# A minibinder at the surface of a DUF4158 domain

The target was a DUF4158 domain-containing protein from Bacillales.

Target sequence: MEQQWTKEELIEYFSLLQPERQLIEAKNFETRLGFAVLFKYFQHEARFPDRAEDVPLPVIEFLAKHLRVSTDHFNSPSFLYKHKMT

Starting binder: SKEEEEREEAVDAFVQMLIMASPAIKKNKKLIRALKRFARADAAPEFDEKAFKREKDRANKELEKQ

Structure prediction before any mutation:
Amino acid sequence: MEQQWTKEELIEYFSLLQPERQLIEAKNFETRLGFAVLFKYFQHEARFPDRAEDVPLPVIEFLAKHLRVSTDHFNSPSFLYKHKMT
Amino acid sequence: SKEEEEREEAVDAFVQMLIMASPAIKKNKKLIRALKRFARADAAPEFDEKAFKREKDRANKELEKQ
Repeated sequence: MEQQWTKEELIEYFSLLQPERQLIEAKNFETRLGFAVLFKYFQHEARFPDRAEDVPLPVIEFLAKHLRVSTDHFNSPSFLYKHKMT
Repeated sequence: SKEEEEREEAVDAFVQMLIMASPAIKKNKKLIRALKRFARADAAPEFDEKAFKREKDRANKELEKQ
């Protein structure tokens, strides 16, 4: 997936439609961001990311802002893998 | 139980969202099973990281065949 996105591109490609938002917001607070990221990545790439690093930070931040959650949830145990801080 | 039913409804809803994004996957039974297992691994009361990664990798393999 491309690592750089304009604000206009984020809005066009990564906005949650109302039915999508409803399903994602029904998820536990801790898992919402993770599912939103996986879903939007899949919409764009037709596959899931292998690692958290495959998902550009701007995309994660955009979705977190729209879901009103901290981006720390993307690194939580309820997402793809445990992120190792170095 | 009621909680198990709610979790399964959430799993099914997530898979339907993926089908909306890529309708061709609906015909791939192996892929749909892997996607359901992947979503269940995250929905469980205790996160099953092994199952999550295994079923994600399986789903990606099936997607590569398409």

Every structure and binding outcome here was predicted from modeled complexes, not measured.

## The aromatic patch and its borders

We began with p.Leu18Glu + p.Asp42Val + p.Phe52Ile, and swapping these in left a weaker predicted binder. The binder's Leu18 had rested against the target's Phe42 and Phe48; glutamate lost Phe48 and met Gln43 instead. Val42 and Ile52 found extra contacts, but the binder shifted. A charge among aromatic rings was a plausible cost, though untested alone.

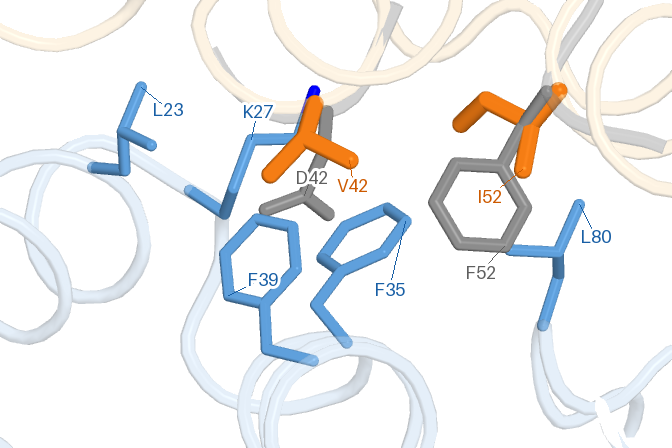
The changes p.Asp42Val and p.Phe52Ile near target Lys27, Phe35, Phe39 and Leu80, with the old binder laid onto the new pose, old side chains gray, new ones orange and target residues blue. Only one of the repeated predictions is pictured each time, with dashes for its possible hydrogen bonds; the description keeps to bonds found in a majority of the models.

Relative to the parent, still the starting design, p.Phe47Thr + p.Glu49Leu + p.Lys56Met made the predicted interaction neither stronger nor weaker. Position 47 let go of the target's Ser78, while Leu49 reached its Thr31 and Phe79. Met56 gave up lysine's hydrogen bond to the backbone of target Pro49 but touched Leu38. Gains and losses may have canceled in the shifted pose.

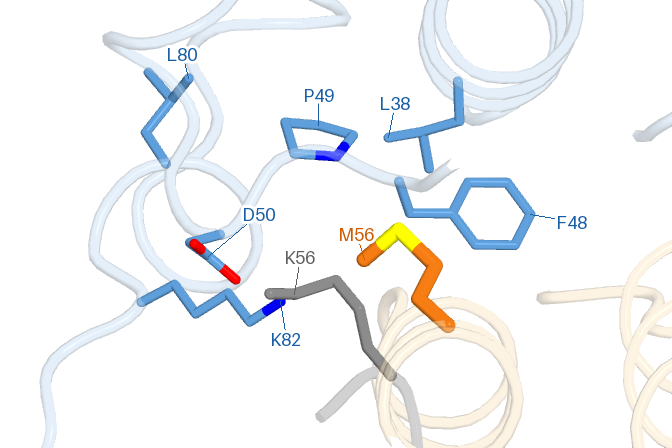
The change p.Lys56Met, with target Leu38, Phe48, Pro49 and Asp50.

The p.Ala13Ser + p.Ala21Glu + p.Phe47Leu variant was a keeper, predicted to bind better. Ser13 lost alanine's contact with target Leu23, and the Leu47 backbone hydrogen-bonded to target His83. Glu21 kept the target's Phe42 and Gln43, added Phe39 and hydrogen-bonded to Gln43. That reach and polar tip may have outweighed the like charge of target Glu20, but the pose also moved, so credit remained shared. This became the parent.

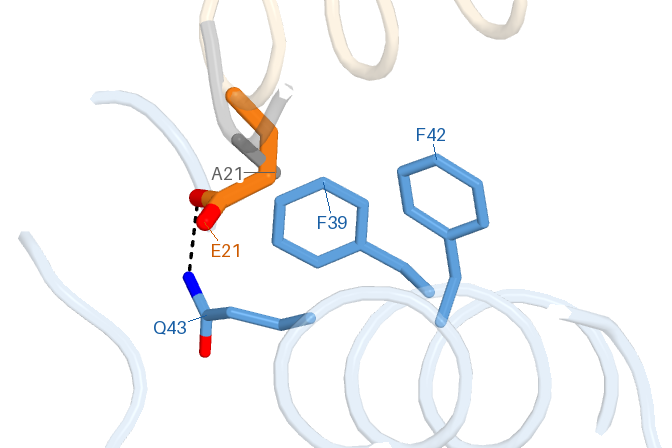
The change p.Ala21Glu, with target Phe39, Phe42 and Gln43.

Next came p.Phe38Tyr + p.Lys56Glu + p.Asn60Phe: a far worse binder, by prediction. No reliable complex emerged, so only the old contacts offered clues. The binder's Phe38 had touched target Leu38 and Phe48, while Lys56 and Asn60 hydrogen-bonded to the target backbone from Phe48 to Asp50. Neither replacement side chain could donate those bonds, and Glu56 would probably repel Asp50.

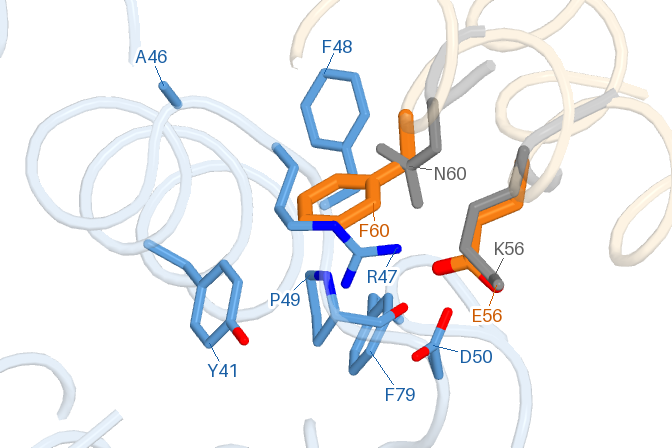
The changes p.Asn60Phe and p.Lys56Glu laid onto the earlier pose, with target Arg47, Phe48, Pro49 and Asp50.

With p.Glu21Leu + p.Phe38Met + p.Ala44Phe, the binder gripped the target worse in the model. Leu21 kept glutamate's packing partners but could not hydrogen-bond to target Gln43. Met38 held target Phe48 but lost Leu38, and Phe44 found no lasting partner. Either loss could have mattered.

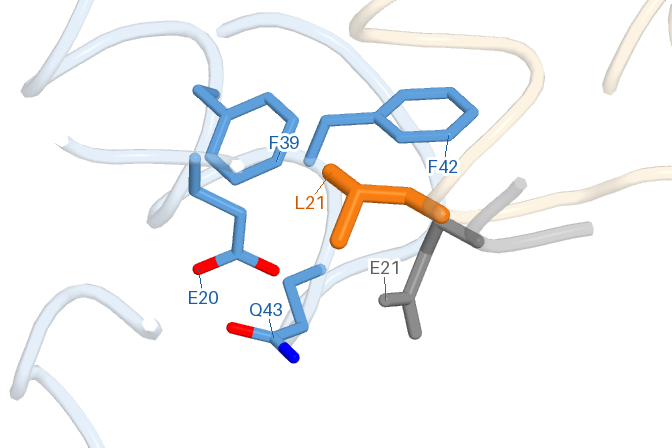
The change p.Glu21Leu, with target Glu20, Phe39, Phe42 and Gln43.

Swapping in p.Leu18Trp + p.Pro45Thr + p.Glu46Leu left a much weaker predicted binder, with no dependable placement. Tryptophan may have been too bulky for leucine's place against target Phe42 and Phe48. Alternatively, the binder's loop may have rearranged, since Pro45 and Glu46 had both made backbone hydrogen bonds to target His83.

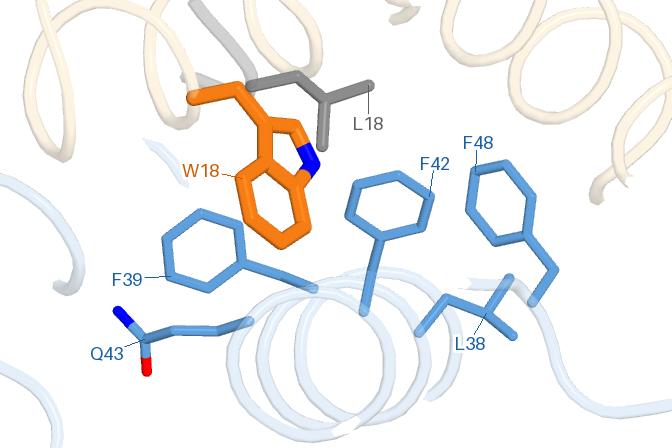
The change p.Leu18Trp, with target Leu38, Phe39, Phe42 and Phe48.

## Around the target's Phe35

Relative to the parent, p.Asp42Asn alone made the predicted interaction stronger. Aspartate had touched only target Leu80. Asparagine settled against the target's Phe35, Leu38 and Ser78, hydrogen-bonding to the serine, and the binder's Ala39 also reached Phe35. The two side chains are almost the same size, so this largely nonpolar site apparently preferred a neutral occupant. We carried Asn42 forward.

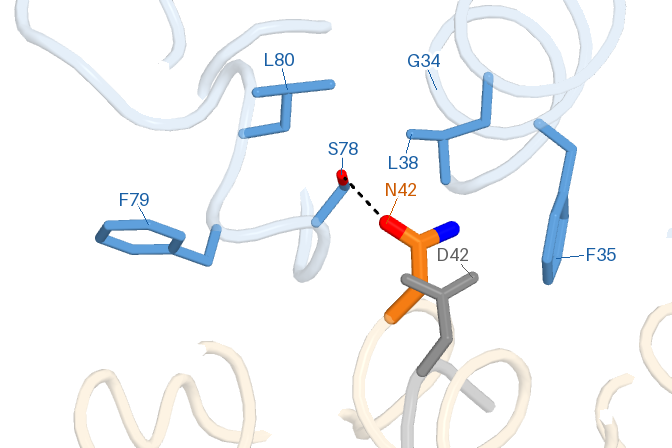
The change p.Asp42Asn, with target Phe35, Leu38, Ser78 and Leu80.

The p.Phe14Tyr + p.Phe38Trp + p.Leu47Ala variant was dropped, predicted to bind far worse and lacking a credible pose. The binder's Phe14 had nestled among target Phe35, Leu38, Phe39 and Phe48, with its Phe38 sharing Leu38 and Phe48. An added hydroxyl or a larger ring might not have fitted there. Leu47 had touched only target Lys82.

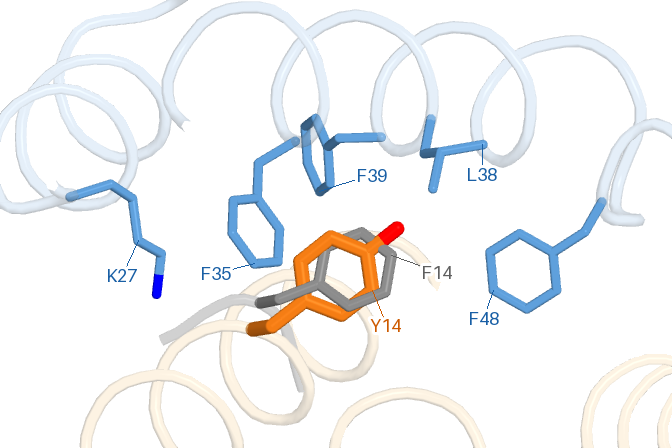
The change p.Phe14Tyr, with target Phe35, Leu38, Phe39 and Phe48.

Then p.Ala43Tyr: a worse binder in the prediction. Alanine had sat against target Phe35. Tyrosine kept that contact, added Ala26 and Lys27, and hydrogen-bonded to the backbone of Leu23. However, the binder's Ala10 and Ser13 lost target Lys27, and Ser13 lost Leu23 too. The large ring seemed to win its contacts by displacing its neighbors.

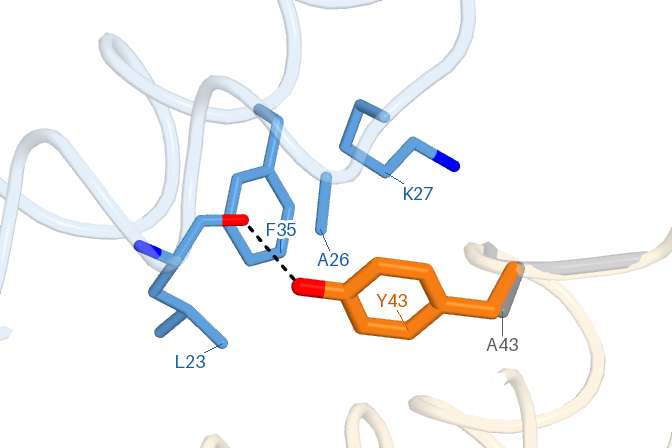
The change p.Ala43Tyr, with the old binder laid onto the new pose, near target Leu23, Ala26, Lys27 and Phe35.

## The rim near the target's Phe79 and Lys82

With p.Glu49Leu, the binder was expected to grip about the same. Neither side chain engaged the target consistently, and the leucine contacts seen in round two did not return. Added hydrophobicity apparently offered nothing without a partner.

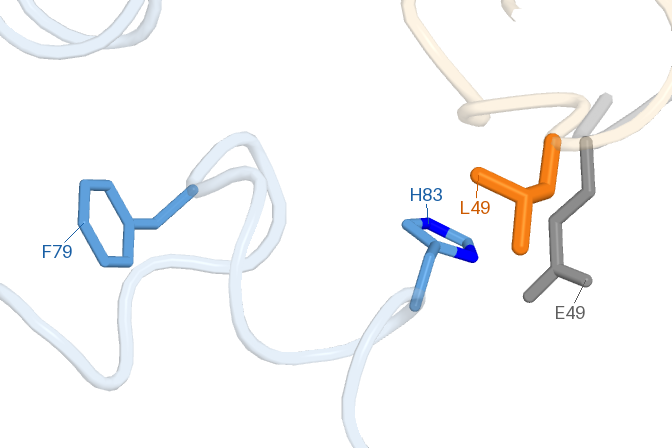
The change p.Glu49Leu, with target Phe79 and His83.

Swapping in p.Leu47Ala left an equally good predicted binder. The contact with target Lys82 disappeared, suggesting that it had contributed little. Because round eight used this same parent, its large loss now pointed toward the aromatic changes at binder positions 14 and 38, without separating them.

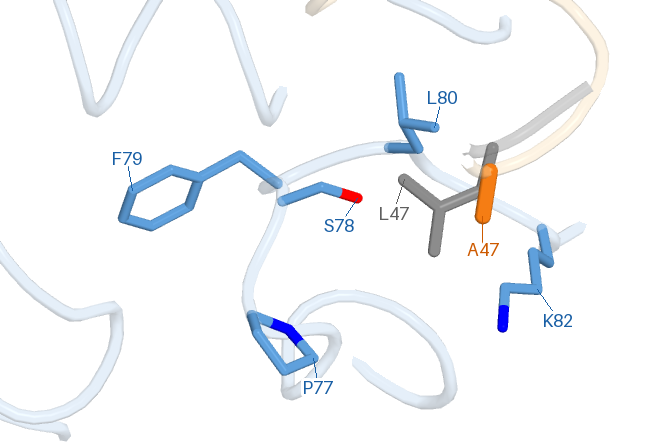
The change p.Leu47Ala, with target Ser78, Phe79, Leu80 and Lys82.

## From the target's Leu23 across the hydrophobic face

Relative to the parent, p.Arg7Glu + p.Met17Ile + p.Pro45Lys made the modeled interaction neither stronger nor weaker. Ile17 preserved methionine's contacts with target Glu20, Leu23, Ile24 and Phe39, suggesting room for either hydrophobic shape. The binder's Arg7 and Pro45 had only grazed the target, and their replacements made no persistent contact. The parent stood.

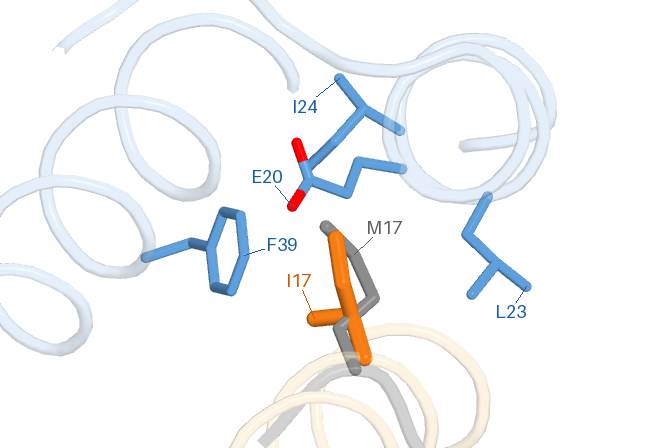
The change p.Met17Ile, with target Glu20, Leu23, Ile24 and Phe39.

The p.Glu9Val + p.Ala10Pro + p.Ser22Glu variant was set aside, predicted to bind worse. Val9 lost glutamate's contact with target Lys27. Pro10 made a backbone hydrogen bond to that lysine but lost alanine's contact with Phe35, while Glu22 touched target Phe42 as serine had. The binder's Ser13 and Phe14 also lost contacts, so proline may have disturbed the local helix.

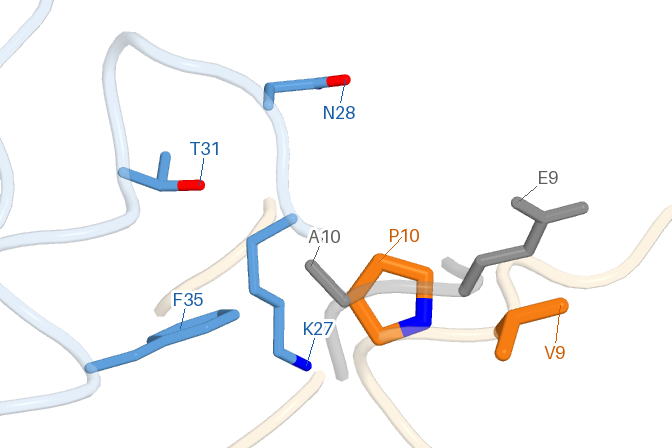
The changes p.Ala10Pro and p.Glu9Val, with target Lys27, Asn28, Thr31 and Phe35.

Next, p.Ser13Pro + p.Asn42Phe + p.Leu47Phe: a better predicted binder, and our new parent. The binder's Phe42 surrendered the hydrogen bond to target Ser78 but kept asparagine's packing partners and added Gly34 and Phe79, plausibly filling that site more completely. Pro13 lost serine's hydrogen bond to target Lys27 and gained contact with Ala26, while the binder's Asp12 formed a salt bridge with Lys27. Phe47 merely brushed Ser78. The contacts pointed to positions 13 and 42, although neither change was isolated.

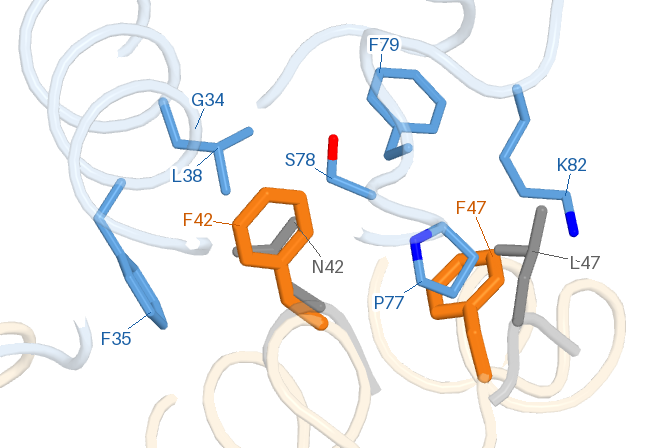
The changes p.Asn42Phe and p.Leu47Phe, with target Gly34, Phe35, Leu38, Ser78, Phe79 and Lys82.

With p.Glu21Tyr + p.Asp57Glu + p.Asn60Trp, the predicted grip was far worse, and no convincing arrangement remained. Large rings replaced the binder's Glu21 and Asn60, which had hydrogen-bonded to target Gln43 and the Phe48 backbone, respectively. Crowding or lost bonds could explain it. Position 57 stayed acidic, as it had been beside target Asp50.

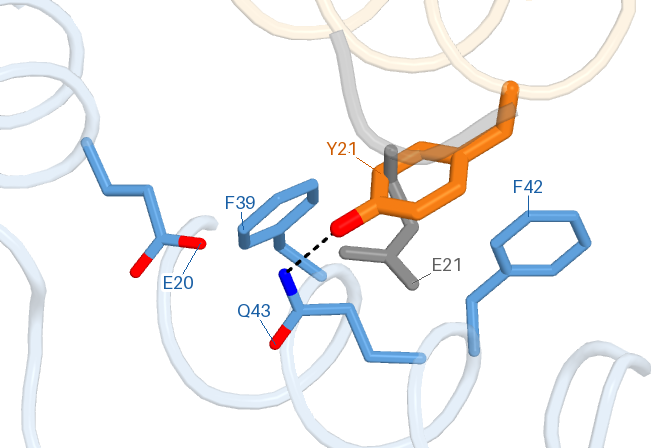
The change p.Glu21Tyr, with target Glu20, Phe39, Phe42 and Gln43.

Swapping in p.Gln16Ser + p.Ile25Phe + p.Phe52Gly left a much weaker binder in the calculation. Ser16 lost glutamine's contact with target Leu23, while Phe25 leaned on target Phe42, which isoleucine had only skimmed. The pose shifted, and the binder's Pro13 lost target Ala26 and Lys27. Phe52 had no stable target partner, but replacing it with glycine may have loosened the binder's own helix or core.

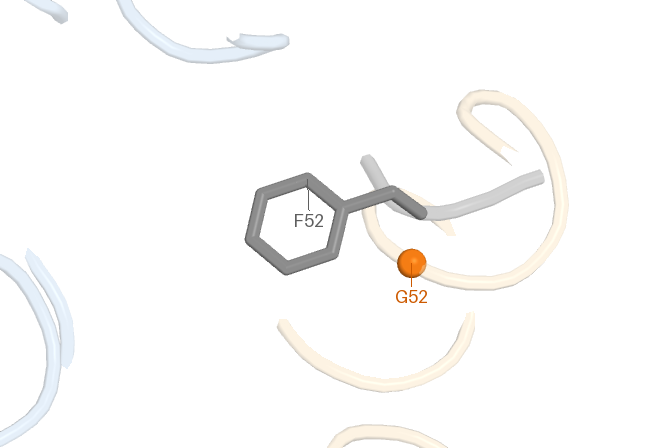
The change p.Phe52Gly, with the old binder laid onto the new pose and no target residue near enough to draw.

Relative to the parent, p.Pro13Tyr + p.Leu18Ile + p.Phe42Leu made the predicted interaction far weaker. Leu42 lost the ring's contacts with target Leu38 and Ser78, Tyr13 lost Ala26, and the salt bridge from binder Asp12 to target Lys27 vanished. Ile18 retained leucine's partners. A less complete fit at 42 and crowding at 13 were both plausible causes.

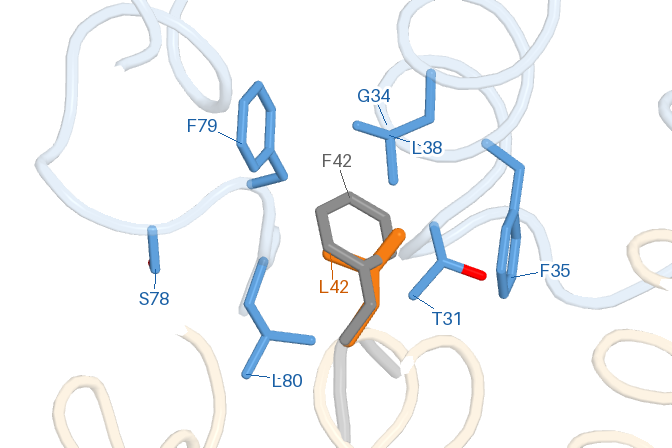
The change p.Phe42Leu, with target Gly34, Phe35, Leu38, Ser78 and Phe79.

## The interface as a whole

The best design came from round fourteen and was predicted to bind far better than the start, with a confidently modeled interface. Its net changes were p.Ala13Pro + p.Ala21Glu + p.Asp42Phe, position 47 having returned to phenylalanine.

Final binder: SKEEEEREEAVDPFVQMLIMESPAIKKNKKLIRALKRFARAFAAPEFDEKAFKREKDRANKELEKQ

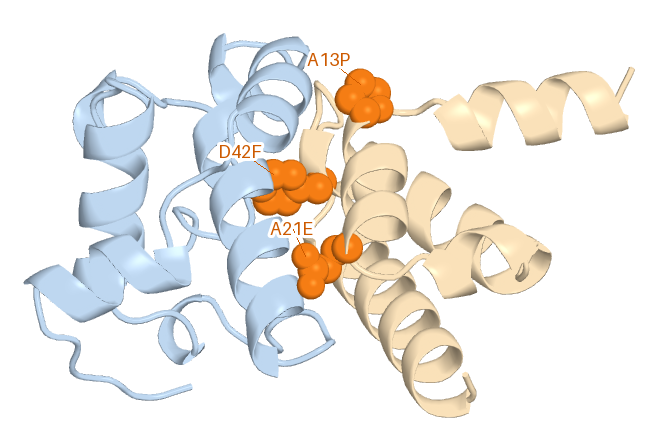
The final complex, with the target pale blue, the binder pale orange and side chains that differ from the start as orange spheres.

What did this target want? The predictions favored a closely fitted hydrophobic center: binder Phe14, Leu18 and Phe38 against the target's Phe35, Leu38, Phe39, Phe42 and Phe48, with methionine or isoleucine at 17 beside target Leu23. At binder position 42, neutral asparagine beat aspartate, and the best design used phenylalanine.

Around that center, the predictions favored compact residues at binder positions 13 and 43, leaving Asp12 able to reach target Lys27. They also favored designs with Glu21 hydrogen-bonded to target Gln43 and Asn60 to the Phe48 backbone. Lys56 complemented target Asp50, although a variant with methionine there held level. Positions 47 and 49 were permissive.

The predictions argued against tyrosine at binder position 43. Less certainly, since these changes came in groups, they disfavored larger rings at 14, 18 and 38, acids at 18 and 56, aromatics at 13, 21 and 60, proline at 10 and glycine at 52. Throughout, a new contact was worth judging by what its neighbors lost.